Biochemist: The target is a tetratricopeptide TPR_1 repeat-containing protein from Methanomicrobiales: MAKYRERNPFAEITLQEANEMKYRNDYANAIEIYDQVLEIDPQNARAFHSKGNAMDLLGRYEEAISCYESALTCDPNNAETLYNKGVTLCKIGRQSEGVECIEQGVSISFGNQ

The starting antibody Fv is: VH: QVQLQESGPGLVKPSETLSLTCTVSGFSLDELIIHWVRQAPGKGLEWLGVISSEGVAGYNTPFTSRLTISVDTSKNQFSLKLSSVTAADTAVYYCARRFSQVLDHWGQGTLVTVSS VL: EIVLTQSPDFQSVTPKEKVTITCRASQSVKNSLHWYQQKPDQSPKLLIKHANTLQSGIPSRFSGSGSGTDFTLTINSLEAEDAATYYCQQGYGAPGTFGQGTKLEIK

The predicted pose of the binder on its target:
Amino acid sequence: MAKYRERNPFAEITLQEANEMKYRNDYANAIEIYDQVLEIDPQNARAFHSKGNAMDLLGRYEEAISCYESALTCDPNNAETLYNKGVTLCKIGRQSEGVECIEQGVSISFGNQ
Amino acid sequence: QVQLQESGPGLVKPSETLSLTCTVSGFSLDELIIHWVRQAPGKGLEWLGVISSEGVAGYNTPFTSRLTISVDTSKNQFSLKLSSVTAADTAVYYCARRFSQVLDHWGQGTLVTVSS
Amino acid sequence: EIVLTQSPDFQSVTPKEKVTITCRASQSVKNSLHWYQQKPDQSPKLLIKHANTLQSGIPSRFSGSGSGTDFTLTINSLEAEDAATYYCQQGYGAPGTFGQGTKLEIK
Repeated sequence: MAKYRERNPFAEITLQEANEMKYRNDYANAIEIYDQVLEIDPQNARAFHSKGNAMDLLGRYEEAISCYESALTCDPNNAETLYNKGVTLCKIGRQSEGVECIEQGVSISFGNQ
Repeated sequence: QVQLQESGPGLVKPSETLSLTCTVSGFSLDELIIHWVRQAPGKGLEWLGVISSEGVAGYNTPFTSRLTISVDTSKNQFSLKLSSVTAADTAVYYCARRFSQVLDHWGQGTLVTVSS
Repeated sequence: EIVLTQSPDFQSVTPKEKVTITCRASQSVKNSLHWYQQKPDQSPKLLIKHANTLQSGIPSRFSGSGSGTDFTLTINSLEAEDAATYYCQQGYGAPGTFGQGTKLEIK
């Protein structure tokens, strides 16, 4: 189970702003603001995850995988992060690793660890 | 169109609590971030705190023990309470909307005087 | 805390002159540096966002430049109505901070 962490209000508000940029398809600016979140709260799994998604949408797959791995360091059993990492691994031809990540994410979503 | 309006008493006695309301209209309710900023007569702008429509609030360090910022989303109202006021808290108080890291909409401001 | 230092504190200027105001940040704020105009008895008004982007409705005689730590607001041909106090503000760090202000007066 992921460790409970007290939320930093400035990090949360900055994360909301980064997500707004991503929803407007401004992925490059979204990434910059996600990095600001991580300066405030270096163990923010949601910021790493969302940064990974933005990297993936820009086609920066290796960087996306690195972001997802950082997210999983902060929140090891996040099913969506495992799934998204796995999909990105498949995009770059690392199919066996990708399927393993996807299967792990699906297992967690259905309550199996 | 986003509109912000500050309201509250113009006069507060020393040691009492200053209470202000910012009423917001013309916006989508679930993305609003509001800053409170004050300006003492003849002085510069001083940032007090920030709140989201979900009630996540952050405060400037000198004010963390005296300042509470809150939201009532059913009324589109943001509130500020500053306890234990002194003459140094006499200022025009503004609420402003934060969007994309800028304060793009400001209320007209309300003067609060702390005096016996 | 990121400290913003403006220069000058005051400037007495003649209409039609070019005016330059600077803002220096104690550490990089990248392009998250914004400029506001405040006329007497009025609320601040956004002029320039993200270092160099002119806000809608602001005259083109206003412009901004810089990145990182050193920023400049320029009024290319000053008009009498530009007499005001100007503030820089960074939205990069938490919490955002303001410069101390620059007051422009007409000679």

Structural biologist: All structures and binding outcomes here are computational estimates, and none has been measured.

Biochemist: Numbering each chain sequentially, with H: for heavy, L: for light and no prefix for the target, what do H:S52Y and H:V56N do?

Structural biologist: H:S52 grazes Q16, and H:V56 rests on P9. The pair is predicted to be damaging. Tyrosine reaches E12, I13 and Q16, but asparagine finds no steady partner, so losing the nonpolar contact with P9 may outweigh the gain.

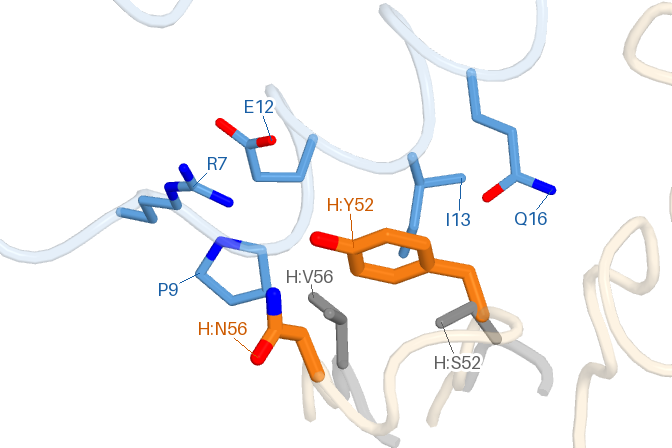
H:S52Y and H:V56N near P9, E12, I13 and Q16, with old side chains gray, new ones orange and target residues blue. These views use one predicted model apiece and draw its polar contacts as dashes; the discussion ignores those that don't recur across predictions.

Biochemist: With the starting design still our template, what about H:R98H?

Structural biologist: This CDR-H3 arginine forms a salt bridge with E17. Replacing it with histidine is predicted to be damaging. Histidine touches E17 and hydrogen-bonds to it, but, being mostly neutral, may compensate poorly for burying the carboxylate.

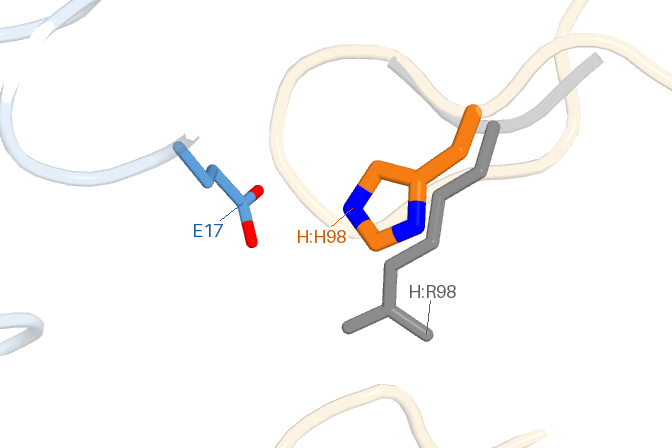
H:R98H beside E17.

Biochemist: And H:I33Q with H:R98I?

Structural biologist: H:I33 lies against I13 and Q16, while H:R98 pairs with E17. This too is predicted to be damaging. Glutamine keeps both neighbors and hydrogen-bonds to the I13 backbone, but the salt bridge goes, as does the H:Q101 backbone bond to E17. New contacts from H:S100 to M21 and H:Q101 to the target's I33 apparently cannot compensate.

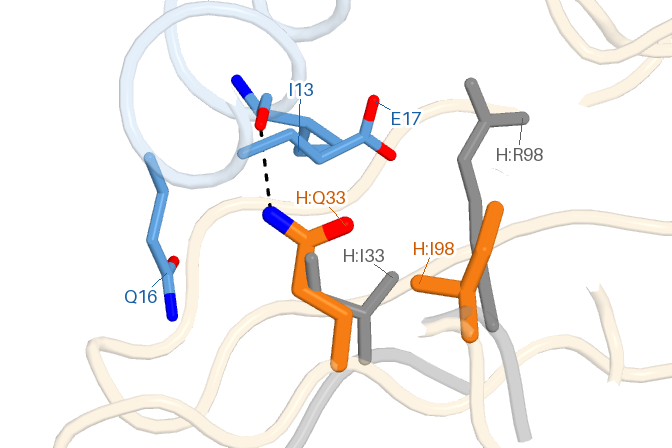
H:I33Q and H:R98I with I13, Q16 and E17.

Biochemist: What does H:R98I do alone?

Structural biologist: Giving up the E17 salt bridge this way is predicted to be tolerated, though the template stays unchanged. Isoleucine only brushes E17 and the H:Q101 backbone bond again disappears, perhaps offset by H:S100 meeting M21. So the salt bridge looks dispensable, and the previous loss probably involves putting polar glutamine against I13.

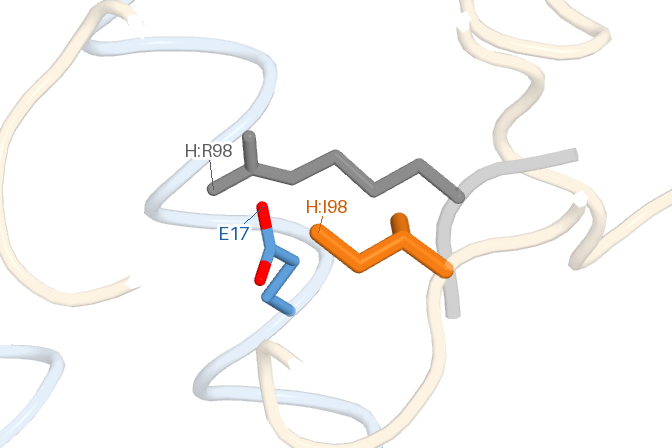
H:R98I next to E17.

Biochemist: How about H:I33L with H:G58Y?

Structural biologist: H:I33 contacts I13 and Q16, and H:G58 skims P9 and F10. The combination is predicted to be severely damaging. No reliable bound arrangement emerges, so there are no new contacts to read. Altered branching or crowding by tyrosine could be responsible.

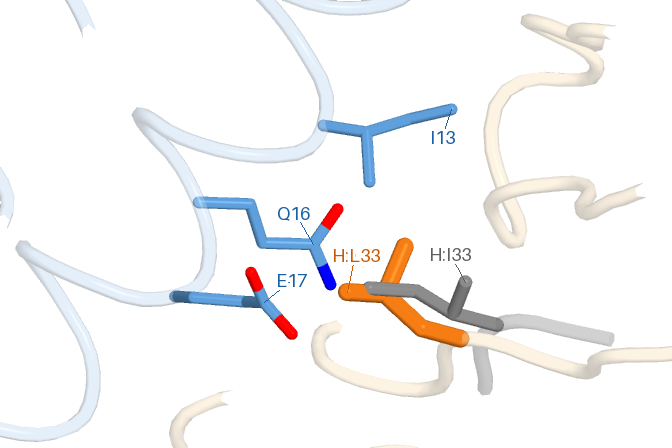
H:I33L with I13, Q16 and E17.

Biochemist: And H:R98Y with L:Y92S?

Structural biologist: H:R98 engages E17, while L:Y92 lies along Q36 and E39 and hydrogen-bonds to the latter. These changes are predicted to be very damaging, and the antibody's placement becomes uncertain. Serine may be too short to replace the ring, or tyrosine may fit poorly in CDR-H3.

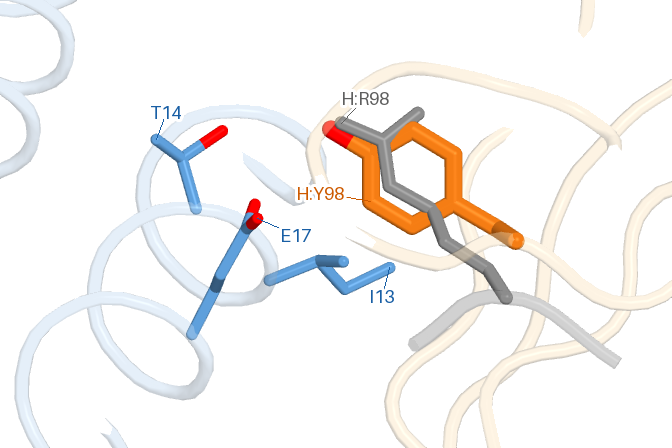
H:R98Y near I13, T14 and E17.

Biochemist: What happens with L:A94V?

Structural biologist: This CDR-L3 alanine sits against F10. Valine is predicted to be advantageous and enters the template. It still touches F10, and H:E31 gains contact with E20. The larger nonpolar side chain probably covers the aromatic ring more fully.

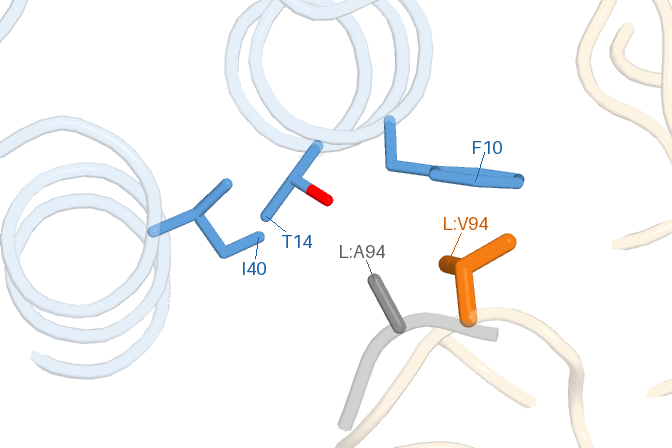
L:A94V with F10, T14 and I40.

Biochemist: What about H:L29Y and H:V56T?

Structural biologist: H:L29 has no consistent target contact, and H:V56 now touches P9 and I13. Together the changes are predicted to be advantageous, and both carry forward. Tyrosine has no steady partner either, and threonine keeps valine's neighbors, probably through its similar branched shape. The contacts don't explain the gain.

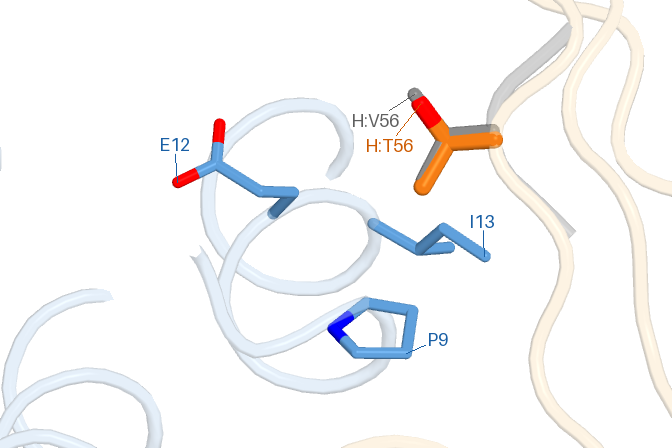
H:V56T beside P9, E12 and I13.

Biochemist: How does H:G58W fare?

Structural biologist: The glycine lies just within reach of P9 and F10. Tryptophan is predicted to be strongly damaging. It presses on both, and hydrogen bonds to Q16 and E17 appear elsewhere, but packing is lost between H:W47 and F10, H:R98 and E17, and H:F99 and M21. Its bulk probably levers the target out of position.

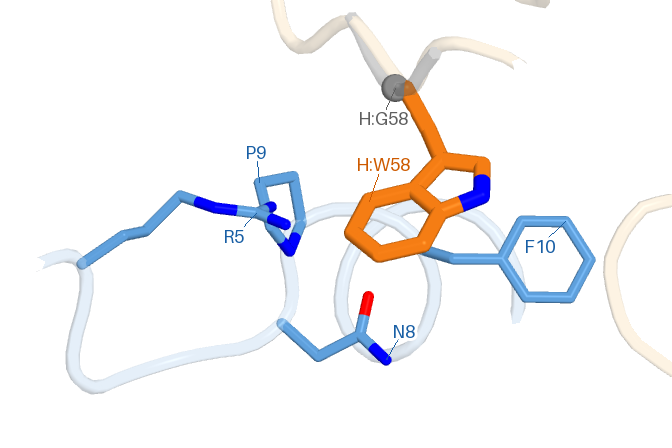
H:G58W near R5, N8, P9 and F10.

Biochemist: And H:I33L with H:I51F?

Structural biologist: In this template H:I33 meets I13 and E17, while H:I51 has no stable target contact. The pair is predicted to be highly damaging. Leucine touches I13, Q16 and E17, and phenylalanine stays off the target. H:V50 loses F10, and the L:G93 backbone loses its bond to Q36. Both designs containing H:I33L fare badly, but neither isolates it, and phenylalanine could be distorting CDR-H2.

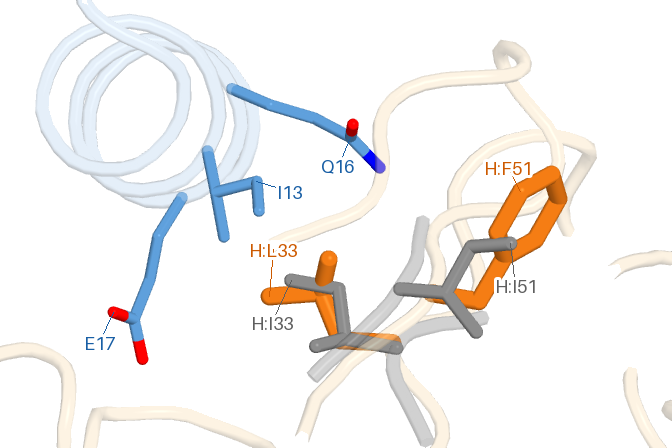
H:I33L and H:I51F with I13, Q16 and E17.

Biochemist: What of H:I51Y with L:G91W?

Structural biologist: H:I51 sits off the interface, and L:G91 grazes Q36. The changes are predicted to be damaging. Tyrosine finds no target partner, while a backbone bond from L:W91 to Q36 replaces the one from L:G93. Other contacts appear, including a salt bridge from H:E31 to R24, so the loss has no obvious interface explanation. The rings may strain the loops.

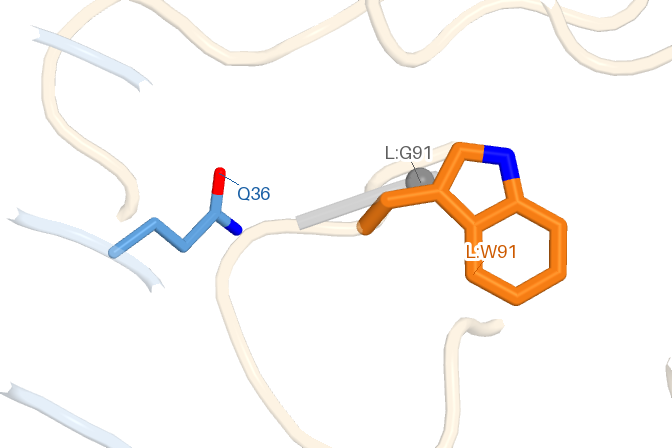
L:G91W beside Q36.

Biochemist: How about H:E31L and L:V94F?

Structural biologist: H:E31 lies against E20, another negative charge, and L:V94 touches F10 and I13. This pair is predicted to be advantageous and joins the template. Leucine spreads across Q16, E17 and E20, and phenylalanine rests on F10. H:Y29 takes over R24 from H:F99, and H:E54 bonds to Q16, although backbone bonds to E17 and Q36 are lost. Relief of charge repulsion and aromatic packing could each contribute.

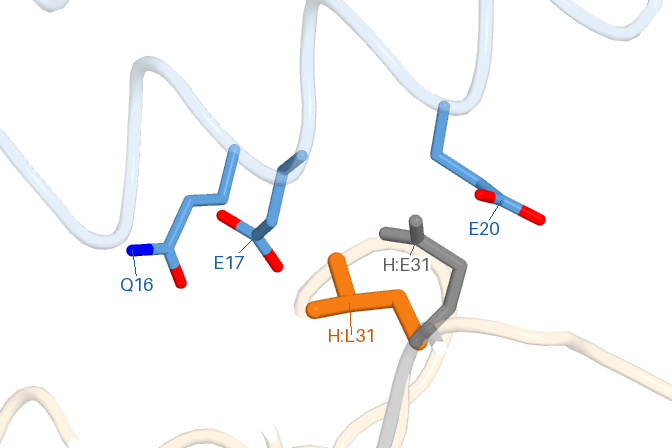
H:E31L with Q16, E17 and E20.

Biochemist: And H:L31H with H:S52Q?

Structural biologist: H:L31 covers Q16, E17 and E20, and H:S52 now hydrogen-bonds to Q16. Changing both is predicted to be damaging. Histidine makes only a backbone bond to Q16, and glutamine touches I13 and Q16 without serine's bond. H:Y29 leaves R24, while H:E54 and H:T56 loosen their hold on Q16, suggesting that a closely fitted network is disturbed.

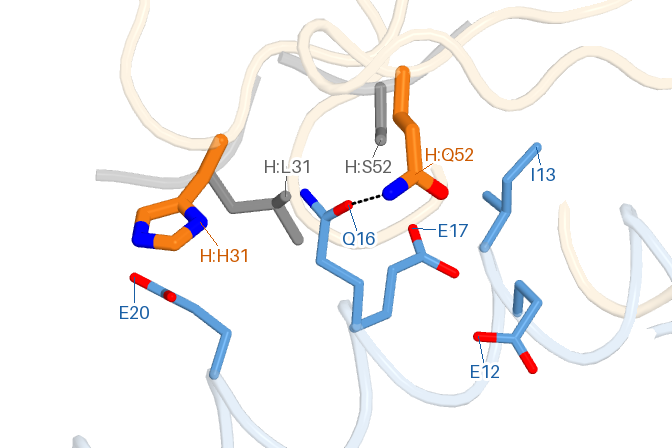
H:L31H and H:S52Q near I13, Q16, E17 and E20.

Biochemist: What does L:P95M do?

Structural biologist: The proline touches F10 in the starting design but has no steady contact in this template. Methionine is predicted to be damaging. It reaches F10, and L:K30 gains a salt bridge to E39, yet H:R98 loses packing against E17 and L:Y92 against Q36. Proline's rigidity may help shape CDR-L3.

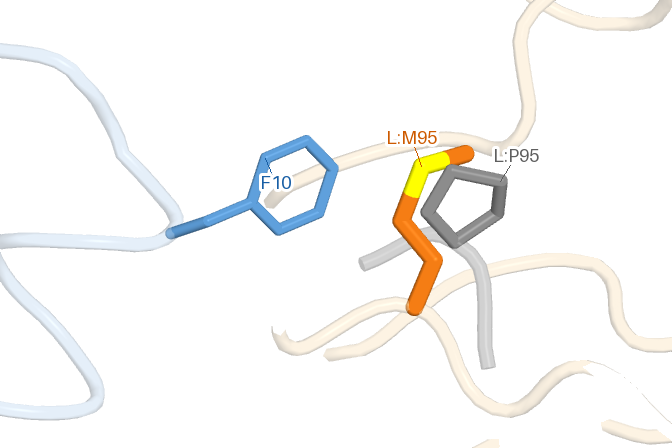
L:P95M next to F10.

Biochemist: What about H:Y29S?

Structural biologist: The tyrosine leans on R24. Serine is predicted to be tolerated, with no clear gain, so the template keeps tyrosine. Serine hydrogen-bonds to E20 and H:F99 returns to R24, which plausibly makes up for the missing ring.

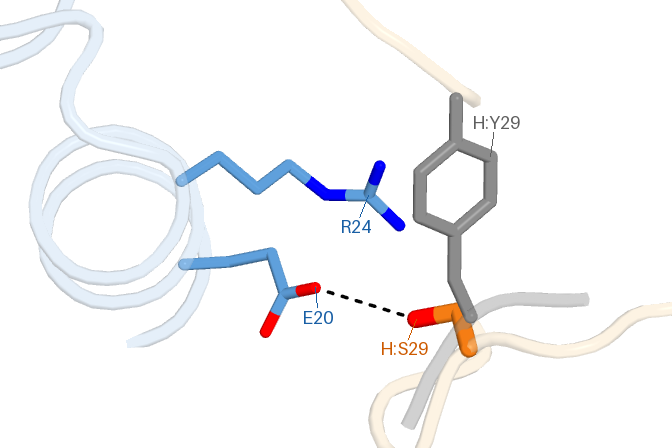
H:Y29S with E20 and R24.

Biochemist: And H:S52G with H:Y59L?

Structural biologist: H:S52 bonds to Q16, and H:Y59 only brushes F10. These changes are predicted to be damaging. Glycine hardly reaches I13 or Q16, and leucine remains marginal at F10. Among other shifts, H:E54 lets go of Q16 while H:I33 settles against it. Losing hydrogen bonds to Q16 is a plausible cause, though H:Y59L may contribute.

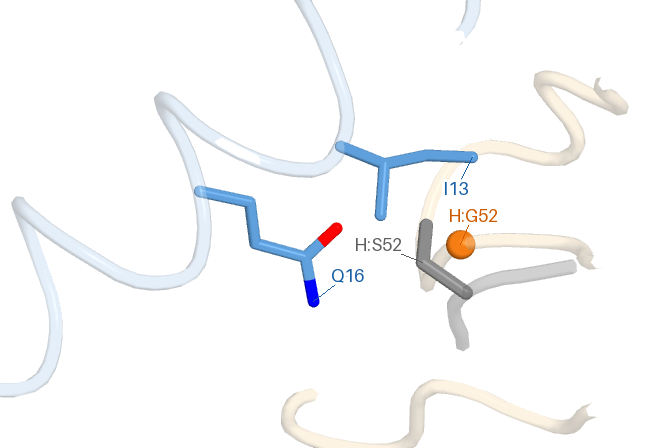
H:S52G near I13 and Q16.

Biochemist: Which design is best overall?

Structural biologist: The template carrying H:L29Y, H:E31L, H:V56T and L:A94F, the last by way of valine. Together these changes are predicted to be highly advantageous over the start, with a confidently modelled interface. Its sequence is: VH: QVQLQESGPGLVKPSETLSLTCTVSGFSYDLLIIHWVRQAPGKGLEWLGVISSEGTAGYNTPFTSRLTISVDTSKNQFSLKLSSVTAADTAVYYCARRFSQVLDHWGQGTLVTVSS VL: EIVLTQSPDFQSVTPKEKVTITCRASQSVKNSLHWYQQKPDQSPKLLIKHANTLQSGIPSRFSGSGSGTDFTLTINSLEAEDAATYYCQQGYGFPGTFGQGTKLEIK

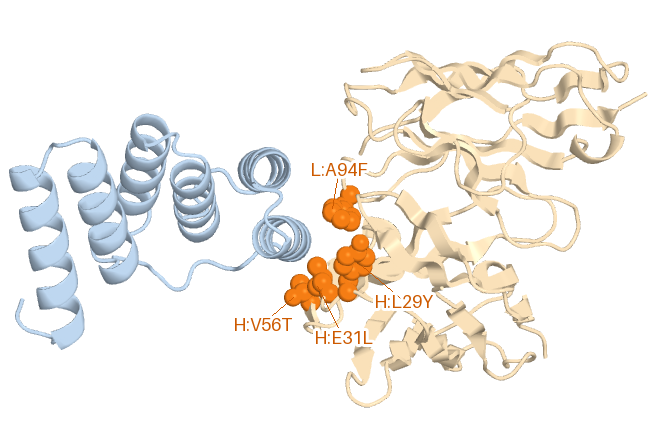
The final complex, with the target pale blue, the binder pale orange and side chains that differ from the start as orange spheres.

Biochemist: So what does this target want from a binder?

Structural biologist: The predictions favor largely nonpolar cover for the helical patch of P9, F10 and I13, supplied by H:I33, H:W47, H:V50, a small branched residue like H:T56, and a hydrophobe larger than alanine like L:F94. They favor hydrogen bonds to Q16 from H:S52, H:E54 and H:T56, an uncharged residue like H:L31 beside E20, and L:Y92 with H:Q101 at Q36 and E39. Several of these preferences rest on paired changes or on contacts alone.

There is some latitude, since H:R98 accepts isoleucine, though not histidine, and H:Y29 accepts serine. The predictions argue against bulk at H:G58 and for keeping L:P95. Less directly, they disfavor aromatic rings at H:I51 and replacing H:I33 or H:S52. An added contact can cost more than it brings when it displaces the packing already there.